Mutations at the interface of an antibody Fv with a bacterial NifU C-terminal domain protein

The site poses a problem of mixed chemistry. Its helices and neighboring loops place nonpolar side chains beside acidic ones, so a binder has to cover greasy surface without stranding charges or backbone groups that would otherwise bond to water. The target is a bacterial NIF system FeS cluster assembly NifU C-terminal domain-containing protein, and the binder is an antibody Fv with heavy (HC) and light (LC) chains. All structures and effects on binding are computed predictions, and none is measured.

Target sequence: MTQAWDDLPPTREAVESWLDQIRPALVADGGNVELNVVDRDGTVRIALEGACTDCPTRLATLRPGIEEPLREALAGIPAVIAVDS

Starting Fv: VH: DVQLQESGPSLVKPSQTLSLTCSVTGDSIRRQKWSWIRKFPGNRLEYMGYVFNDENLYYNPSLKSRISITRDTSKNQYYLDLNSVTTEDTATYYCANSQGDYWGQGTLVTVSA VL: DIVLTQSPATLSVTPGNSVSLSCRASQSVRFFLHWYQQKSHESPRLLIKFRALLESGIPSRFSGSGSGTDFTLSINSVETEDFGMYFCQQGLSRPSTFGGGTKLEIK

A model of the two together, with the target as the first chain:
Amino acid sequence: MTQAWDDLPPTREAVESWLDQIRPALVADGGNVELNVVDRDGTVRIALEGACTDCPTRLATLRPGIEEPLREALAGIPAVIAVDS
Amino acid sequence: DVQLQESGPSLVKPSQTLSLTCSVTGDSIRRQKWSWIRKFPGNRLEYMGYVFNDENLYYNPSLKSRISITRDTSKNQYYLDLNSVTTEDTATYYCANSQGDYWGQGTLVTVSA
Amino acid sequence: DIVLTQSPATLSVTPGNSVSLSCRASQSVRFFLHWYQQKSHESPRLLIKFRALLESGIPSRFSGSGSGTDFTLSINSVETEDFGMYFCQQGLSRPSTFGGGTKLEIK
């Protein structure tokens, strides 16, 4: 049985702080990110800006560029979802 | 201020299980991913894996059948178990948070008959 | 696994001079490249993350640059406390991997 009550989702502040650390590099590479909301279950919803907005490019930017590193850096994030800006 | 301290045996015989404890103070282990890293003679570093909970953990494929990383939130400790060790597992073992900004002091474990 | 190759293996420098340490990745790690310092009998200390972000408390004489596969750690006006080992680490692809290190020593 999983002890989910032992596991804490990140605060909005923790997620924003991590995003701020990568923003200089992300902007230098032609993109940007805006934090929309961190759900109660820890799901992070973001808006991606710059670069290409089509589906294949958004997936390439989201998954290896933000979702995987964010979930690697912070605990308690079941998913990262791109929302329309 | 977060501090990490490794503890466990300094000598383990081949074929046995190497078991280490990391004690964490200054924050709850429920809030972060906690890693084990080892440094071999000759300065080669190897990332071994991390634990957050039963559904969110990772083991380096080079170790996958031999390694287990677990935690005890009531003691604020997490653990390394490495099975079936050989002399090639002789290294300094470090606990660290997965972001890499807090490290224990390291503990040298020698695997020798 | 992504292999990180650091060069040179040993770099001798007189305090006051500037140096650059190289880290080259076997495939692109984008900006997910971090630098650590490790002095004798100490734990690794994070210096720089995400290519160029200086960690809190690290002197401004340290800087990082590069992109993709080629990265440089620069130390302006090396001080005696800077001697030791330097490692790069990539955090893009699992397993995370480290370079073989550069030893910075007094000339």

Numbering is sequential along each chain and follows no antibody convention. Binder residues are marked HC or LC, and unmarked residues belong to the target. Each mutant is compared with the parent, the best design up to that point.

HC Q99M replaces a CDR-H3 glutamine that rests against Ala73 and hydrogen-bonds to its backbone. The predicted effect is negative. The mutant cannot be placed reliably on the target, so its contacts are unknown. Methionine has a similar reach but lacks the amide, which suggests that a polar tip suits this spot.

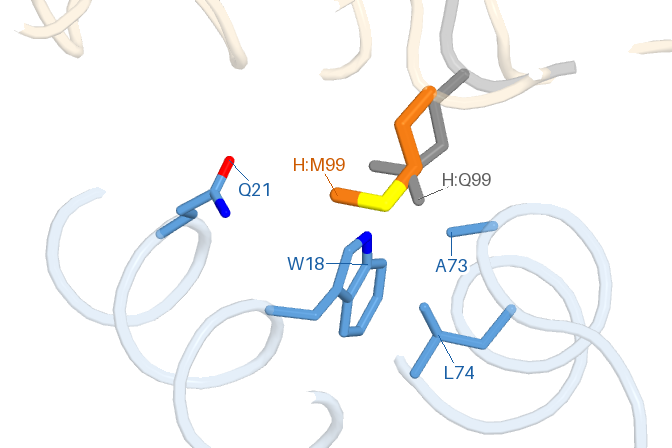
HC Q99M near Trp18, Gln21, Ala73 and Leu74, with the old side chain in gray, the new one in orange and target residues in blue. Each close-up shows one of several predicted models, with close polar atoms joined by dashes; only those that persist from model to model count as bonds in the text.

In CDR-H1, HC Lys33 donates a hydrogen bond to the Arg71 backbone and lies along Glu72 and Ala75. Mutating it, K33Y, has a strongly negative predicted effect. No dependable binding mode emerges. A rigid, neutral ring probably cannot follow the flexible lysine to the backbone carbonyl.

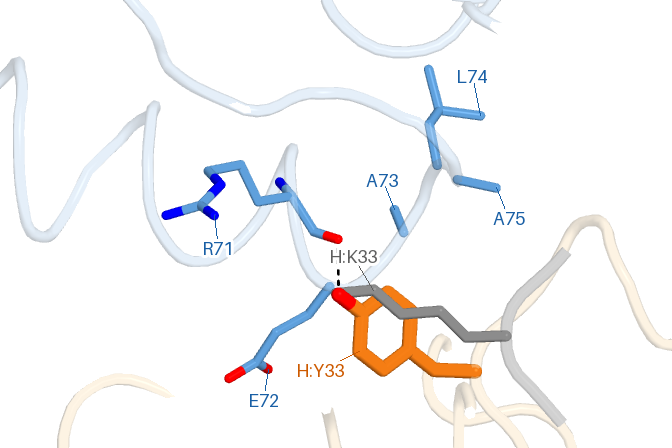
HC K33Y beside Arg71, Glu72, Ala73, Leu74 and Ala75.

HC N53Y exchanges the CDR-H2 asparagine that hydrogen-bonds to Asp7. The predicted effect is again large and negative, and the arrangement of the complex becomes uncertain. Tyrosine can also donate a hydrogen bond, but it may be too long and bulky to do so here.

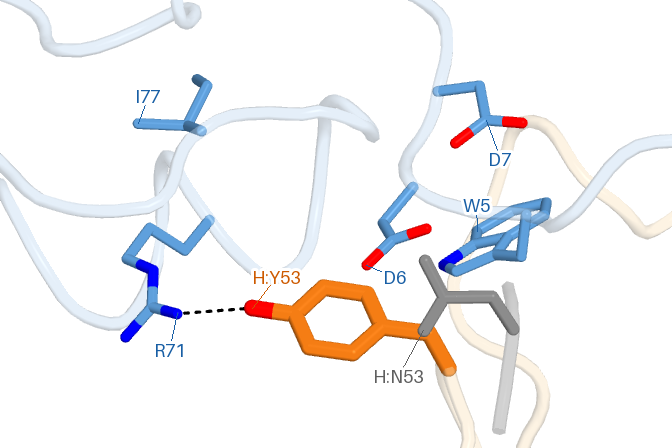
HC N53Y with Trp5, Asp6, Asp7, Arg71 and Ile77.

LC F32V shortens a CDR-L1 residue whose ring covers Gly65 and Pro69. In this parent, the predicted effect is strongly negative. Lost coverage of the helix may contribute, but without a trustworthy model of the complex the cause remains open.

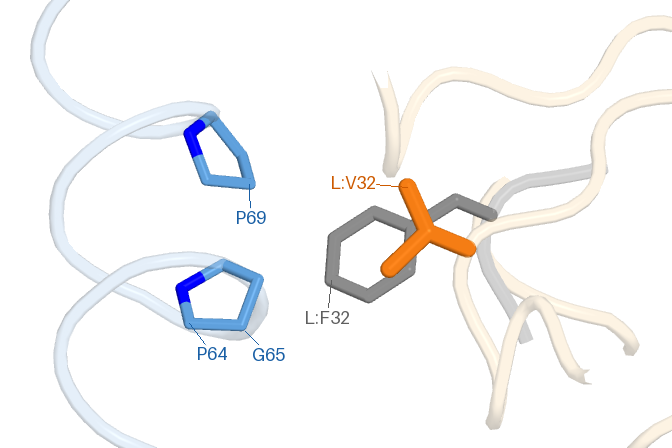
LC F32V opposite Pro64, Gly65 and Pro69.

HC N56Q adds one methylene to a CDR-H2 residue that has no consistent contact with the target. The predicted effect is positive, and the mutant becomes the parent. HC Gln56 hydrogen-bonds to the backbone of Gly76 and Ile77, while HC Tyr50 gains a hydrogen bond to Glu72. The extra length apparently brings the amide within reach of the loop.

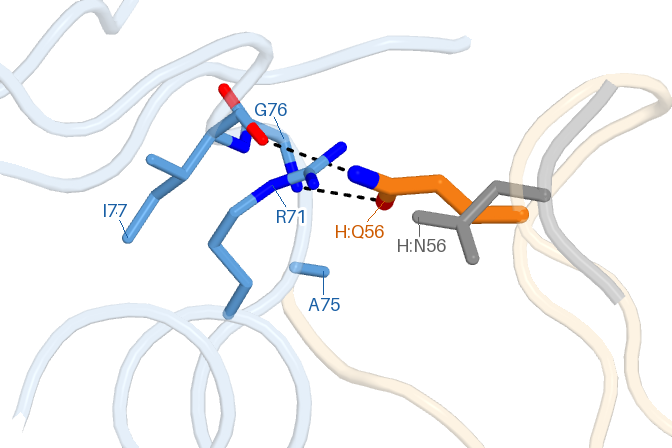
HC N56Q near Arg71, Ala75, Gly76 and Ile77.

LC Arg30, in CDR-L1, only grazes Asp29, Thr61, Pro64 and Gly65. Its mutation R30L has a positive predicted effect and is carried forward. The leucine itself merely brushes Thr61 and Gly65, but LC Phe32 now reaches Trp18 and LC Arg51 hydrogen-bonds to the Ala25 backbone. Removing a long, poorly paired cation may let the neighboring residues settle closer.

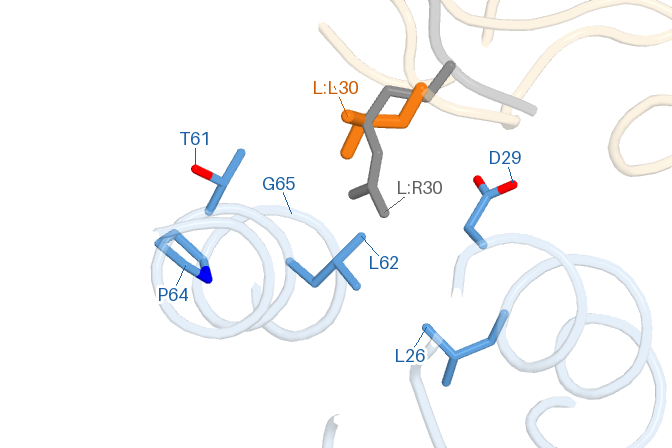
LC R30L among Leu26, Asp29, Thr61, Leu62, Pro64 and Gly65.

LC F50L alters the CDR-L2 ring that sits against Trp18, Gln21 and Ile22. A large negative effect is predicted. Leucine keeps Gln21 and Ile22 but loses Trp18, and LC Arg94 no longer leans on Glu72. Hydrophobicity alone seems insufficient, and the breadth of the ring is probably needed to reach the tryptophan.

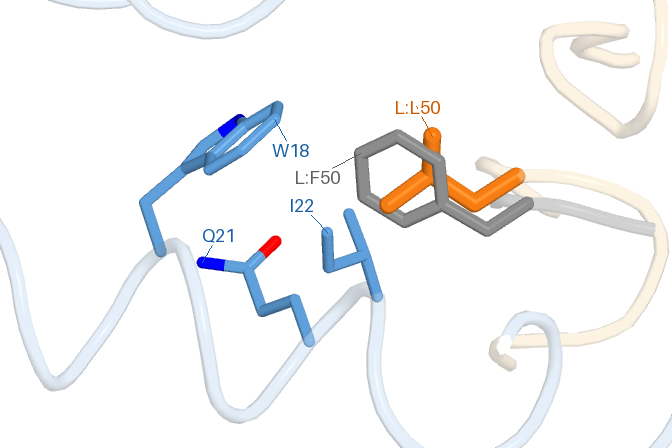
LC F50L facing Trp18, Gln21 and Ile22.

LC F32S puts a small polar residue in place of the ring that now spans Trp18, Gly65 and Pro69. The predicted effect is neutral, and the parent is kept. Serine only skims Gly65 and Pro69, and HC Asn53 loses its bond to Asp7. However, HC Arg30 forms a salt bridge with Asp6, HC Gln99 meets Ala73 and LC Leu30 meets Pro64. These gains may offset the losses, and the ring is evidently dispensable in this parent.

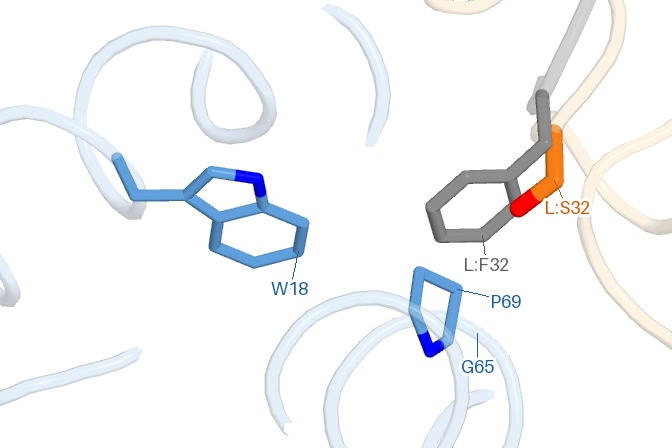
LC F32S with Trp18, Gly65 and Pro69.

LC F50T/L92Y changes both the ring on Trp18, Gln21 and Ile22 and a CDR-L3 leucine that lightly touches Gly65 and Pro69. Together they have a strongly negative predicted effect. LC Thr50 contacts only Gln21, adding a hydrogen bond, and LC Tyr92 rests on Pro69. LC Phe31 loses Leu26, and HC Gln56 loses its bond to Ile77. The lost Trp18 contact echoes LC F50L, although neither mutation can be blamed separately.

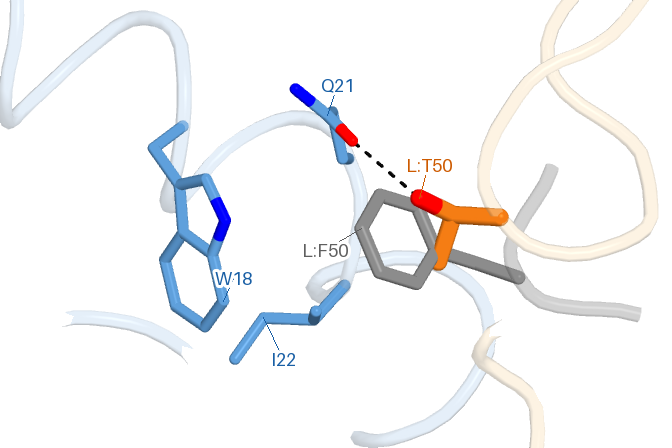
LC F50T, one mutation of the pair, beside Trp18, Gln21 and Ile22.

The next mutant combines HC F52I with LC R51P. HC Phe52 lies over Asp7, Ala75 and Gly76, while LC Arg51 pairs with Asp29 and bonds to the Ala25 backbone. The predicted effect is negative by a wide margin, and the docking is unresolved. Proline can replace neither of the arginine's polar bonds and isoleucine lacks a flat face, so either could be responsible.

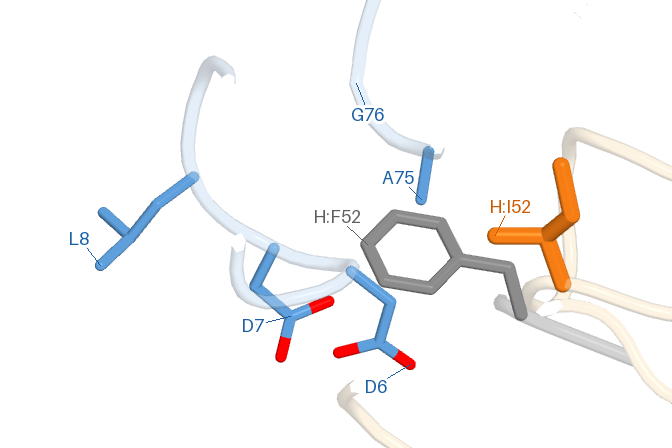
HC F52I, one mutation of the pair, near Asp6, Asp7, Leu8, Ala75 and Gly76.

LC L92F enlarges the leucine at the fringe of Gly65 and Pro69. The predicted effect is negligible, so the parent stays. The new ring and LC Leu30 settle on Gly65, while LC Phe32 trades Gly65 for Ile66 and HC Gln99 bonds to the Ala73 backbone. The added bulk appears mainly to redistribute contacts.

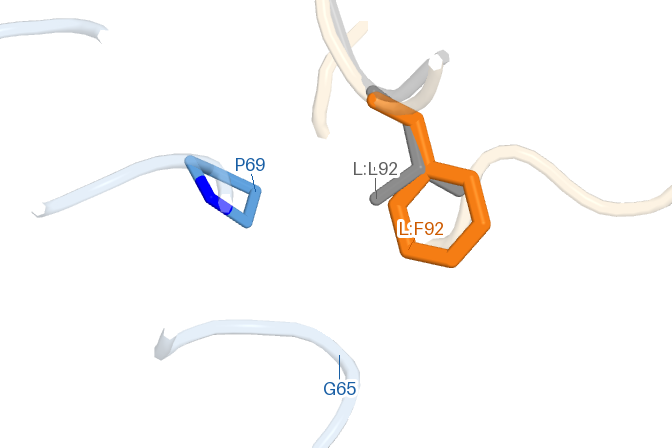
LC L92F next to Gly65 and Pro69.

HC Q56R replaces the glutamine bonded to the backbone of Gly76 and Ile77. Here the predicted effect is strongly negative, with no credible placement of the Fv. Arginine is longer, cannot accept hydrogen bonds and could bring its charge near the target's Arg71. Taken with the original asparagine, this suggests a need for a neutral amide of the right length.

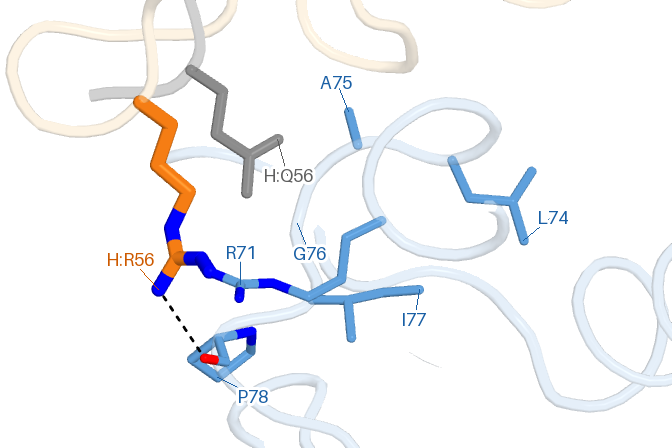
HC Q56R with Arg71, Leu74, Ala75, Gly76, Ile77 and Pro78.

HC R30Y is paired with LC R94Y. The first arginine, in CDR-H1, lies against Trp5 and Leu8, and the second, in CDR-L3, lies along Glu72 and forms a salt bridge with it. The pair has a large negative predicted effect and yields no reliable complex. Removing cations from an acidic surface is a plausible cause, but their shares cannot be separated.

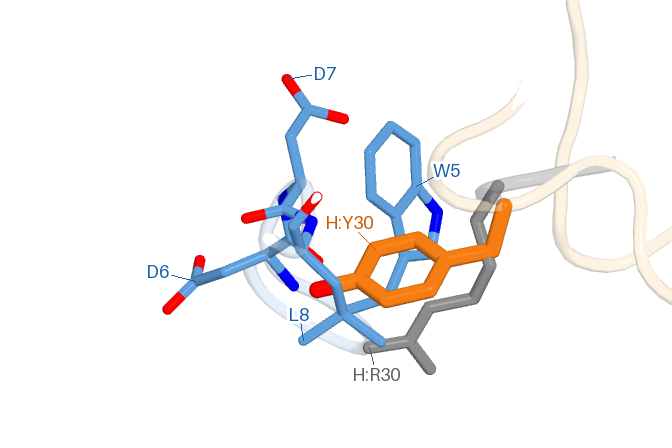
HC R30Y laid onto the parent's pose, with Trp5, Asp6, Asp7 and Leu8.

HC S98I is combined with LC F32V. The CDR-H3 serine has no regular target contact, and the phenylalanine covers Trp18, Gly65 and Pro69. The predicted effect is positive, and both mutations enter the parent. HC Ile98 nestles against Glu72 and Ala73, and LC Val32 retains only Gly65. HC Arg30 pairs with Asp6 and HC Gln99 meets Ala73, though HC Lys33 comes close to the like-charged Arg71. New nonpolar contact may compensate for the smaller LC residue. Credit belongs to the pair, since HC S98I is never tested alone and the earlier, unfavorable LC F32V had a different parent.

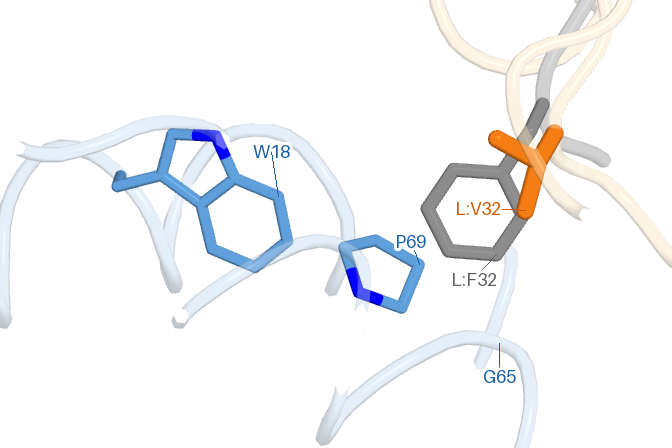
LC F32V, one mutation of the pair, near Trp18, Gly65 and Pro69.

HC R30I replaces the arginine that now touches Trp5 and Asp6 and forms a salt bridge with the latter. For this mutant the predicted effect is negative. Isoleucine keeps only Trp5, suggesting that the arginine's reach or charge is useful beside the acidic loop.

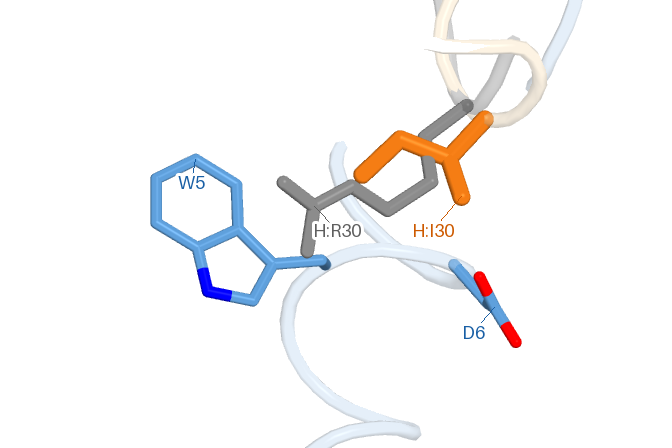
HC R30I beside Trp5 and Asp6.

LC K49I changes a framework lysine that hydrogen-bonds to Gln21. The prediction is of a negative effect. Isoleucine touches Gln21 but cannot bond to it. LC Val32 gains Pro69, while HC Ile98 loses Glu72 and LC Arg94 loses a salt bridge with Glu68. The hydrogen bond may help position the wider interface.

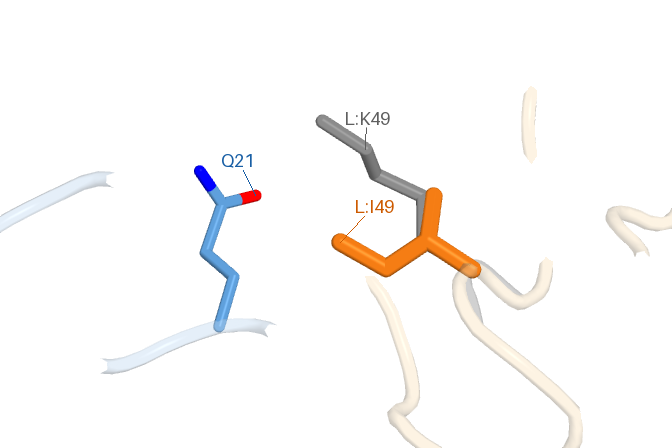
LC K49I next to Gln21.

LC R94K swaps the cation that bridges Glu68 and Glu72 close to Arg71. The predicted effect is neutral, and the parent is retained. Lysine keeps both salt bridges, so the charge appears to matter more than the group carrying it. HC Arg30 loses its salt bridge with Asp6, which cautions against treating that bond as essential.

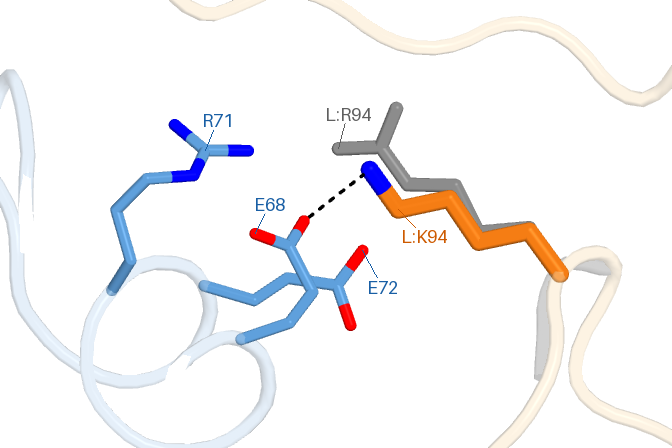
LC R94K with Glu68, Arg71 and Glu72.

The best design carries HC N56Q/S98I and LC R30L/F32V. Its predicted binding is far better than that of the starting Fv, and its interface is modelled with confidence.

Final Fv: VH: DVQLQESGPSLVKPSQTLSLTCSVTGDSIRRQKWSWIRKFPGNRLEYMGYVFNDEQLYYNPSLKSRISITRDTSKNQYYLDLNSVTTEDTATYYCANIQGDYWGQGTLVTVSA VL: DIVLTQSPATLSVTPGNSVSLSCRASQSVLFVLHWYQQKSHESPRLLIKFRALLESGIPSRFSGSGSGTDFTLSINSVETEDFGMYFCQQGLSRPSTFGGGTKLEIK

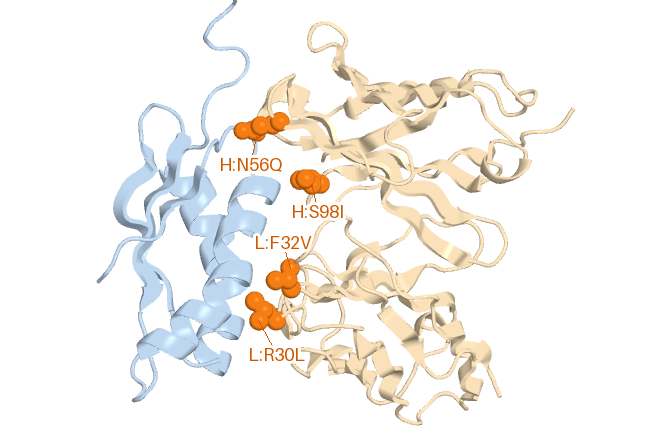
The final complex, with the target in pale blue, the binder in pale orange and side chains that differ from the start as orange spheres.

The predictions favor nonpolar coverage of the helices. An aromatic ring at LC 50 spans Trp18, Gln21 and Ile22, and the untested LC Phe31 covers Ile22, Ala25, Leu26, Leu62 and Gly65. Leucine at LC 30 lies by Leu62 and Pro64, and isoleucine at HC 98, introduced with LC Val32, covers Glu72 and Ala73. LC 92 tolerates leucine or phenylalanine, whereas the acceptable size at LC 32 depends on the rest of the design.

Around this surface, the predictions favor polar groups of matched length: glutamine at HC 56 for the Gly76 and Ile77 backbone, asparagine at HC 53 for Asp7, glutamine at HC 99 by Ala73, and lysines at HC 33 and LC 49 for the Arg71 backbone and Gln21. Cations face the acids, with arginine at HC 30 near Asp6 and arginine or lysine at LC 94 by Glu68 and Glu72. LC Arg51, paired with Asp29, and HC Phe52, over Asp7 and Ala75, are best kept, though they are only tested together. The predictions disfavor shrinking the ring at LC 50, placing arginine at HC 56, and replacing these polar contacts with aromatic or purely nonpolar side chains.